Editing a minibinder against an Alicyclobacillus L7Ae family protein

Our target is a ribosomal L7Ae/L30e/S12e/Gadd45 family protein from Alicyclobacillus sp. SO9.

Here is its sequence: MIGLARKAGKVSVGSTASFAAVTNRSANAGLLAVDAGGNTSKKFRDKCAFYNIPLLEVFSKEELGRACGRNEATLVTVNDPGFAAKLIEYSGEN

And here is the 66-residue binder we start from: SERRERIEELLDKAEKYGEDGNPKAAIRLLIAIAAYENSEDYDELIKLFKEIEEEVKKRKAEKEAQ

Here is the predicted structure of the unmutated complex.
Amino acid sequence: MIGLARKAGKVSVGSTASFAAVTNRSANAGLLAVDAGGNTSKKFRDKCAFYNIPLLEVFSKEELGRACGRNEATLVTVNDPGFAAKLIEYSGEN
Amino acid sequence: SERRERIEELLDKAEKYGEDGNPKAAIRLLIAIAAYENSEDYDELIKLFKEIEEEVKKRKAEKEAQ
């Protein structure tokens, strides 16, 4: 309702903020909901690949949203190298 | 501060989850910490951690019942 401008310092939540974080090089890892729309998924994967951003596709929209205090989220980026490295480690993407 | 100390404890929990074969719980907790560590919604971080803790406990109990 009033959370339109909410900013988490180390994450970007939502499509607009996540794409911006990737293109402005502040994102260190991306998370893409496994049930995201095909067009959105392709665009985000292509952007992450172009900018060499690791991408995790582990959670549904509901699960991602819950982690960020929302009902759902299609895209999230983690904008901290340390947190991003841990996320990749725990995901088994070695 | 008390918040800073609690955040460090949660980071340790996330690492433990990763080591103990609970990678989804570890990732969920890390995302929540990154989202809430400096926000006025800090109480939401604590709620999310308790949900994660209950989920991990339930999975462990289910495995031990097999």
């Amino acid at each position: 309702m009033i959370g339109l401008a909410r900013k988490a310092g180390k994450v970007s939540v939502g499509s607009t903020a996540s794409f911006a974080a990737v293109t402005n090089r502040s994102a260190n890892a991306g998370l893409l909901a496994v049930d995201a729309g095909g067009n959105t998924s392709k665009k985000f994967r292509d952007k992450c690949a172009f900018y060499n951003i690791p991408l995790l596709e582990v959670f549904s929209k509901e699960e991602l949203g819950r982690a960020c205090g929302r009902n759902e989220a299609t895209l999230v980026t983690v904008n901290d190298p340390g947190f991003a490295a841990k996320l990749i480690e725990y995901s088994g993407e070695n | 501060s008390e918040r800073r100390e609690r955040i460090e404890e949660l980071l340790d929990k996330a690492e433990k989850y990763g080591e103990d074969g609970n990678p989804k719980a570890a990732i969920r907790l890390l995302i929540a910490i990154a989202a809430y560590e400096n926000s006025e919604d800090y109480d939401e971080l604590i709620k999310l951690f308790k949900e994660i803790e209950e989920e991990v406990k339930k999975r462990k109990a289910e495995k031990e019942a097999q």

Every structure we discuss, and the direction of every change in binding, is a computational prediction that no measurement has confirmed.

We begin with A14V in the binder's first helix and A34H in its second. This variant ranks lower than the parent, our name for the best design so far. In the parent, A14 only grazes target Y90, while A34 rests against target F83. With both residues enlarged, the binder cannot be placed reliably on the target. Histidine may be too large for the space beside F83, though the valine could also contribute. We keep the starting design.

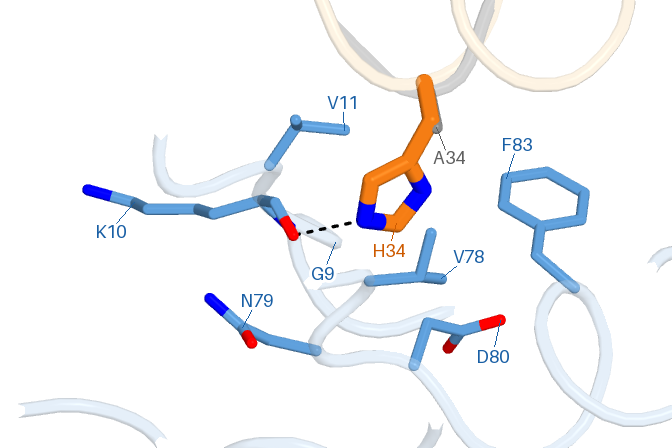
A34H near target K10, V11 and F83, with the old side chain in gray, the new one in orange and target residues in blue. Each close-up shows one of several predicted models, with close polar atoms joined by dashes; a bond that most other predictions lack is treated as absent in the text.

Next we pair A34R with E37D, in the loop after helix 2. Predicted binding is greatly reduced. The parent has A34 against target F83 and E37 in a salt bridge with target K10, whereas the variant has no dependable binding position. Arginine puts a long, charged chain where a methyl group met an aromatic ring, and aspartate shortens the acid's reach. Either could be responsible.

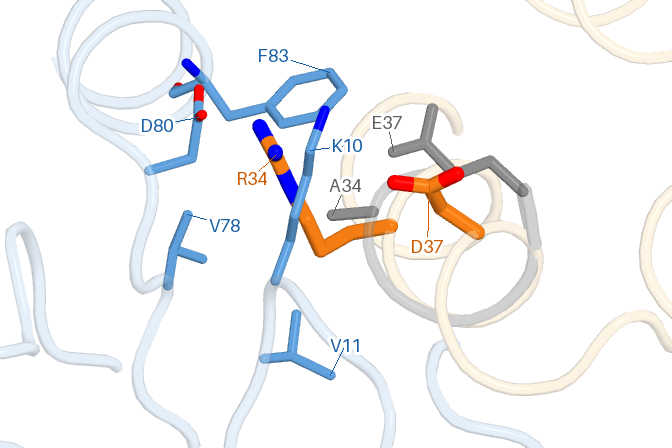
A34R and E37D laid onto the parent's pose, near target K10, V11, D80 and F83.

Now take two leucines, with L30I in helix 2 and L48I in helix 3. The modelled interface improves greatly. I30 keeps the leucine's contacts with target K86, L87 and Y90 and adds F83. I48 settles against target A67, where L48 only skimmed R66 and A67. Elsewhere, binder A34 gains a backbone-to-backbone hydrogen bond with target K10, and binder A35 and L11 meet target V11 and K86, respectively. Isoleucine is the same size as leucine but branches closer to the backbone, so a better match of shapes is the likely explanation. We cannot divide the credit, and both edits enter the new parent.

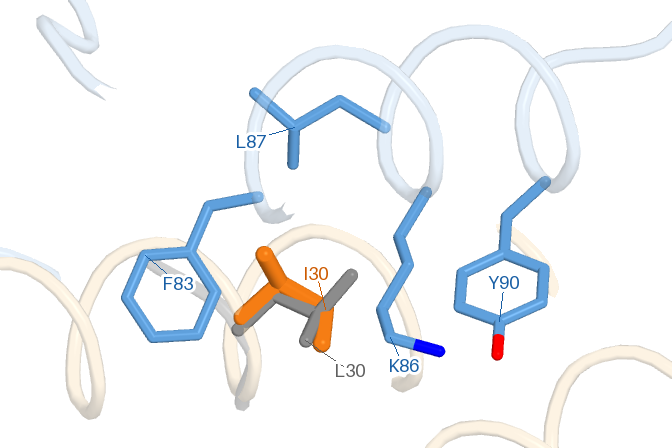
L30I among target F83, K86, L87 and Y90.

On that parent we make G18A, in helix 1, and the variant ranks higher. The glycine hardly reached target Y90, but alanine lays a methyl group against it. Alanine also suits a helix better than glycine does, so the gain may reflect both added contact and a steadier helix. We carry A18 forward.

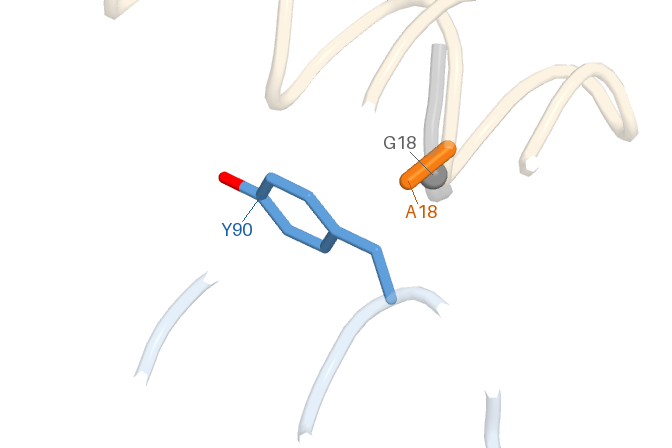
G18A beside target Y90.

What about E15L in helix 1 together with I31A in helix 2? The modelled interface deteriorates sharply. Binder E15 had only a glancing contact with target Y90, while binder I31 nestled against the target's L31 and A67. The variant yields no trustworthy placement. Trimming I31 would probably leave a hollow in a hydrophobic contact, making it the likelier cause, although the pair does not isolate it.

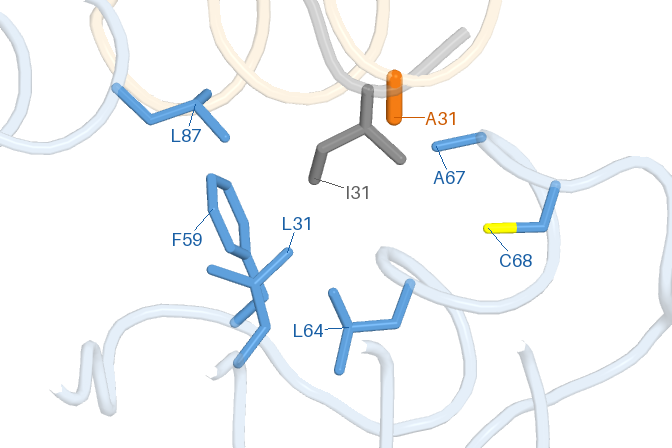
I31A surrounded by target L31, F59, L64, A67, C68 and L87.

We turn to neighbours in helix 2, with I27M and R28K. Predicted binding is improved. M27 retains the isoleucine's contacts with target F59, L87, Y90 and S91 and extends to V58. K28 stays against target F59, gives up the arginine's contact with A67 and forms a salt bridge with E63. Binder K24 also picks up target V58, and binder E15 gains a hydrogen bond to target Y90, although it now lies near the like-charged E89. Binder L11 loses target K86. A flexible hydrophobic chain and a new charge pair could each help, and both edits pass into the parent.

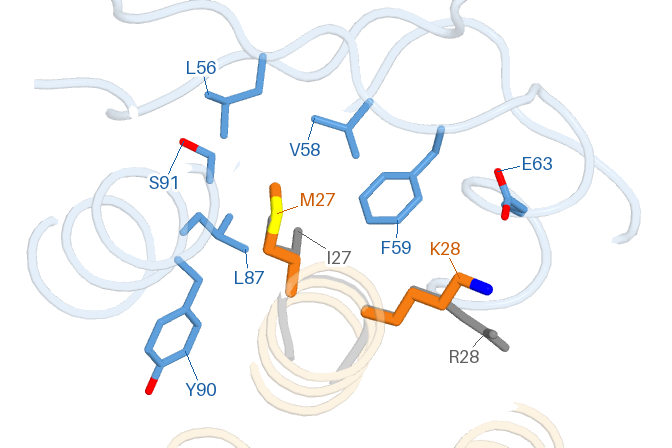
I27M and R28K with target V58, F59, E63, L87, Y90 and S91.

With Y36F, at the end of helix 2, predicted binding is essentially unchanged. Phenylalanine lies against target C68 and G69 as tyrosine did, but loses the hydrogen bond to the C68 backbone. That bond seems to add little, perhaps because water can satisfy the same groups. The parent keeps its tyrosine.

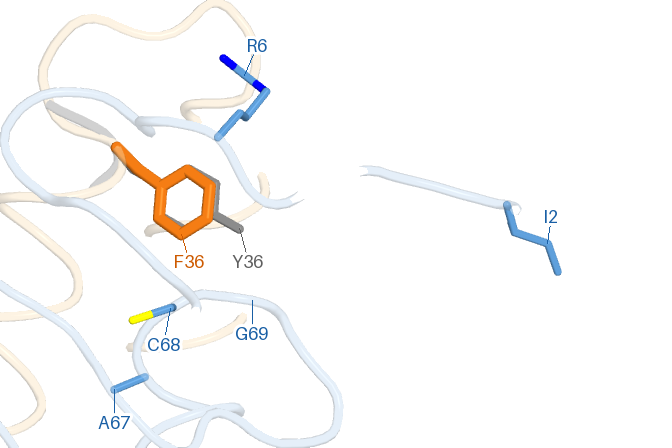
Y36F near target I2, R6, A67, C68 and G69.

E19K reverses a charge on helix 1, and the variant ranks about level with the parent. Neither side chain makes a lasting contact with the target, which presumably explains the indifference. E19 stays.

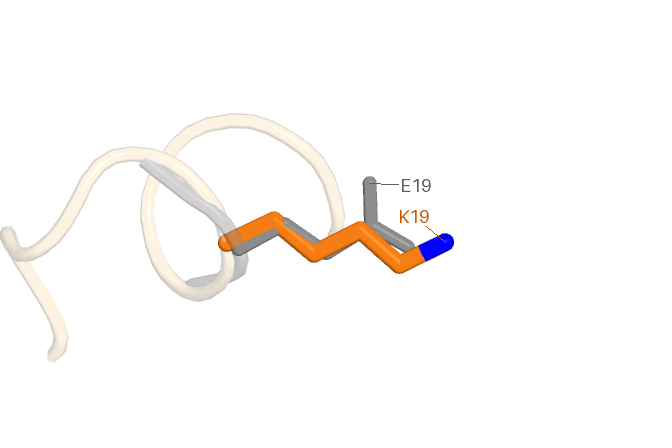
E19K, with no target residue near enough to draw.

K47E makes the opposite reversal on helix 3. The modelled interface holds roughly steady. Here too, neither residue consistently engages the target, so the charge apparently has no partner to attract or repel. We retain K47.

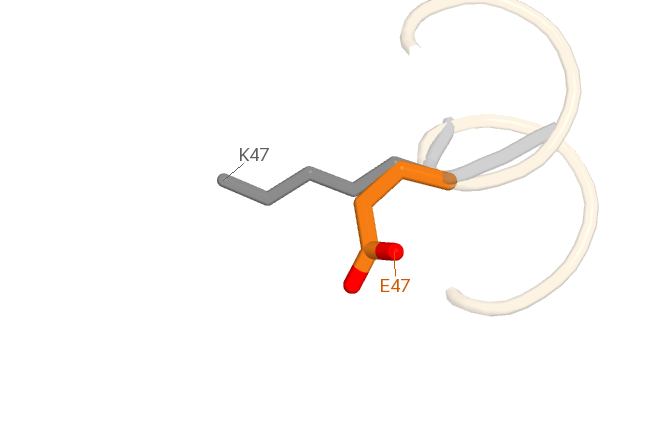
K47E, with no target residue within drawing range.

Back in helix 2, we try M27W. This variant ranks far lower. Tryptophan touches the same target residues as methionine, V58, F59, L87, Y90 and S91, and even adds a hydrogen bond to the L87 backbone, while binder L11 regains target K86. But binder E15 loses its hydrogen bond to target Y90, K24 its contact with target V58, and K28 its salt bridge with target E63. Those losses alone may not explain so large a drop. Plausibly the rigid double ring fits poorly where isoleucine and methionine are accommodated, and shifts its neighbours. We keep methionine.

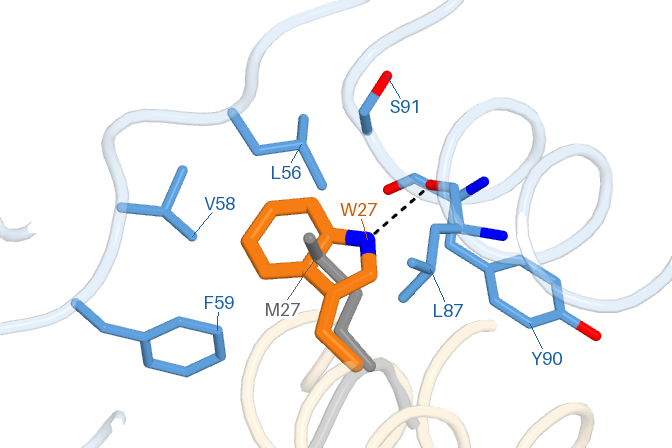
M27W among target L56, V58, F59, L87, Y90 and S91.

Y36F returns, this time with E37Q, and predicted binding is about unchanged. F36 again lies on target C68 and G69 without the hydrogen bond. Q37 keeps the glutamate's contact with target F83 but loses the salt bridge to K10, and the bridge from binder K28 to target E63 also disappears. These polar links appear dispensable while the packing survives. Neither edit is adopted.

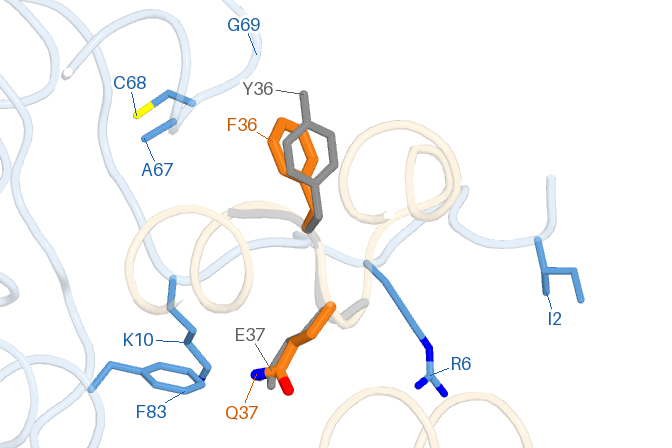
Y36F and E37Q near target K10, C68, G69 and F83.

One step further along the loop, N38D leaves the ranking about where it was. The asparagine had no regular partner, whereas aspartate forms a salt bridge with target K10, and binder P23 gains contact with target Y90. The new contacts bring no evident benefit, possibly because binder E37 already pairs with K10 and charges pay a price for leaving water. The parent stands.

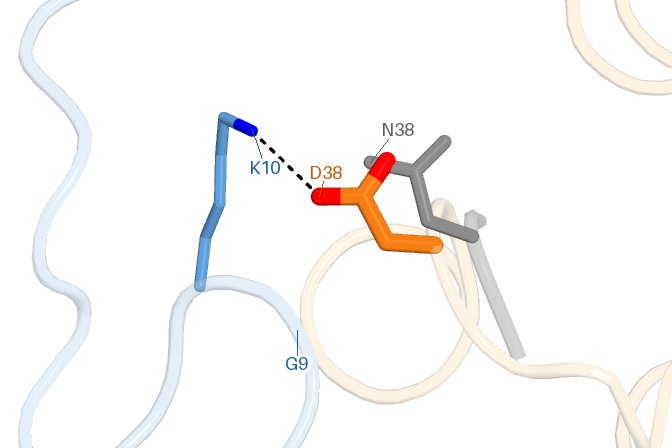
N38D beside target G9 and K10.

Now we put in two lysines, Y36K and E37K. The modelled interface deteriorates. K36 merely brushes target C68 and G69, without the tyrosine's close fit or hydrogen bond. K37 still meets target F83 but cannot pair with K10. Binder A34 loses its backbone bond to target K10, and binder E15 loses both its bond to target Y90 and its proximity to E89. Since Y36F with E37Q was tolerated, the likelier costs are the missing ring, a positive charge near target K10, or both.

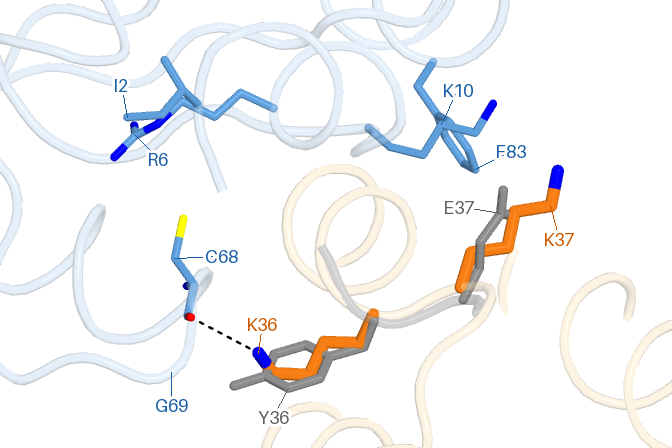
Y36K and E37K near target R6, K10, C68, G69 and F83.

With K24L, near the start of helix 2, the variant ranks much the same as the parent. Lysine touched target V58 and F59 and formed a salt bridge with E63, while leucine keeps only F59. This suggests that either hydrocarbon chain can cover F59 and that the charge is optional. K24 remains.

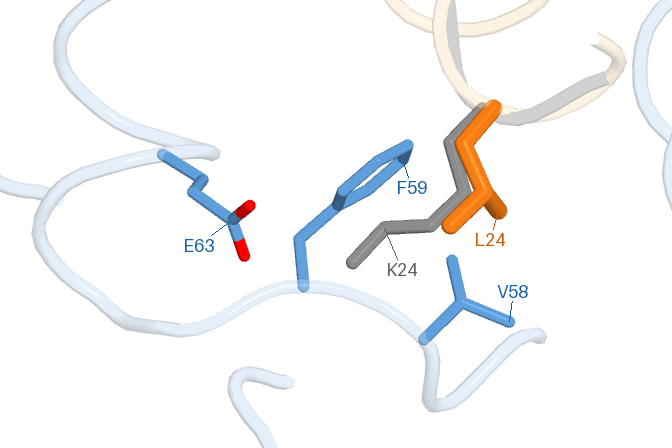
K24L beside target V58, F59 and E63.

Consider K28F with Y36L, both in helix 2. Predicted binding is reduced. F28 keeps the contacts with target F59 and E63 and spreads to R66 and A67, but forfeits the salt bridge. L36 makes only faint contact with target A67, C68 and G69, and the tyrosine's hydrogen bond is gone. Binder L11, A32 and A35 gain contacts with target F83, A67 and C68, respectively, so touching more of the target is no guarantee. Losing the flat ring at 36 is a plausible cause, though F28 may share the blame.

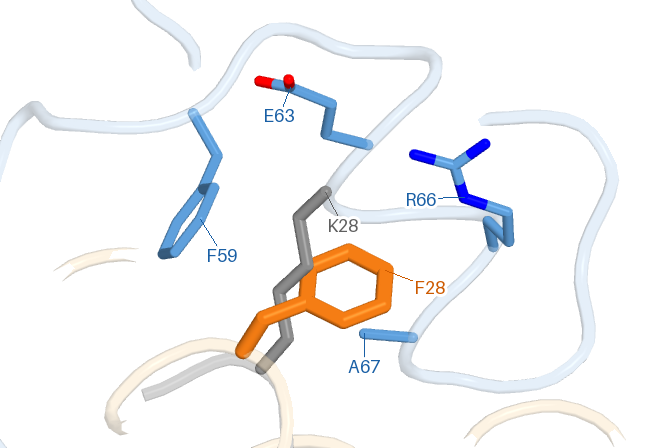
K28F near target F59, E63, R66 and A67.

We also combine M27Q and A34E in helix 2. The variant ranks far below the parent. M27 had occupied the largely hydrophobic patch around target F59, L87 and Y90, and A34 had sat against target F83 with its backbone bonded to K10. No reliable arrangement emerges for the variant, so we have no new contacts to read. Burying an amide or an acid against these surfaces is probably costly, but we cannot separate the two.

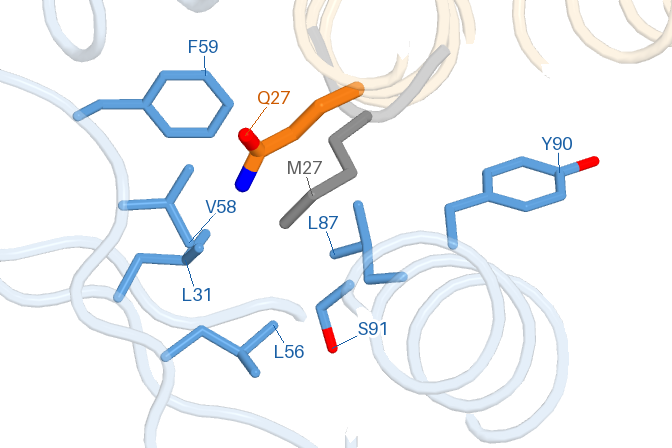
M27Q laid onto the parent's pose, near target V58, F59, L87, Y90 and S91.

The best design overall therefore carries G18A, I27M, R28K, L30I and L48I. It ranks far higher than the starting design, and its interface is predicted with confidence.

Here is its sequence: SERRERIEELLDKAEKYAEDGNPKAAMKLIIAIAAYENSEDYDELIKIFKEIEEEVKKRKAEKEAQ

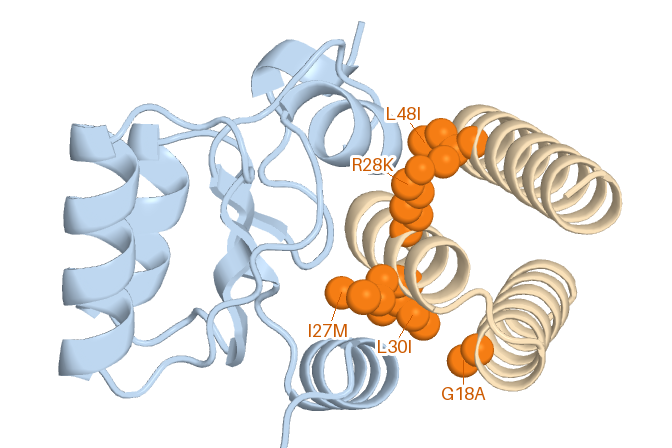
The whole final complex, with the target in pale blue, the binder in pale orange and side chains that differ from the start as orange spheres.

So what does this target want from a binder? The predictions favor a helix that presents medium-sized hydrophobic side chains to target L31, F59, A67, F83, L87 and Y90. Binder M27, I30 and I31 form that core, supported by A18 against target Y90 and I48 against target A67. They also favor a small residue at binder position 34, beside target F83 and the K10 backbone, and an aromatic ring at 36, either tyrosine or phenylalanine, over target C68 and G69.

Around that core, binder lysines at 24 and 28 pair with target E63, binder E37 with target K10, and binder E44 and E51 with target R66. The bridges to E63 and K10 seem to matter less than packing, those to R66 are untested, and either charge is tolerated at binder positions 19 and 47. The clearest thing to avoid is tryptophan at 27. With less certainty, because these edits came in pairs, the predictions also disfavor a polar residue at 27, shrinking 31, a large or charged residue at 34, losing the ring at 36, and a positive charge at 37.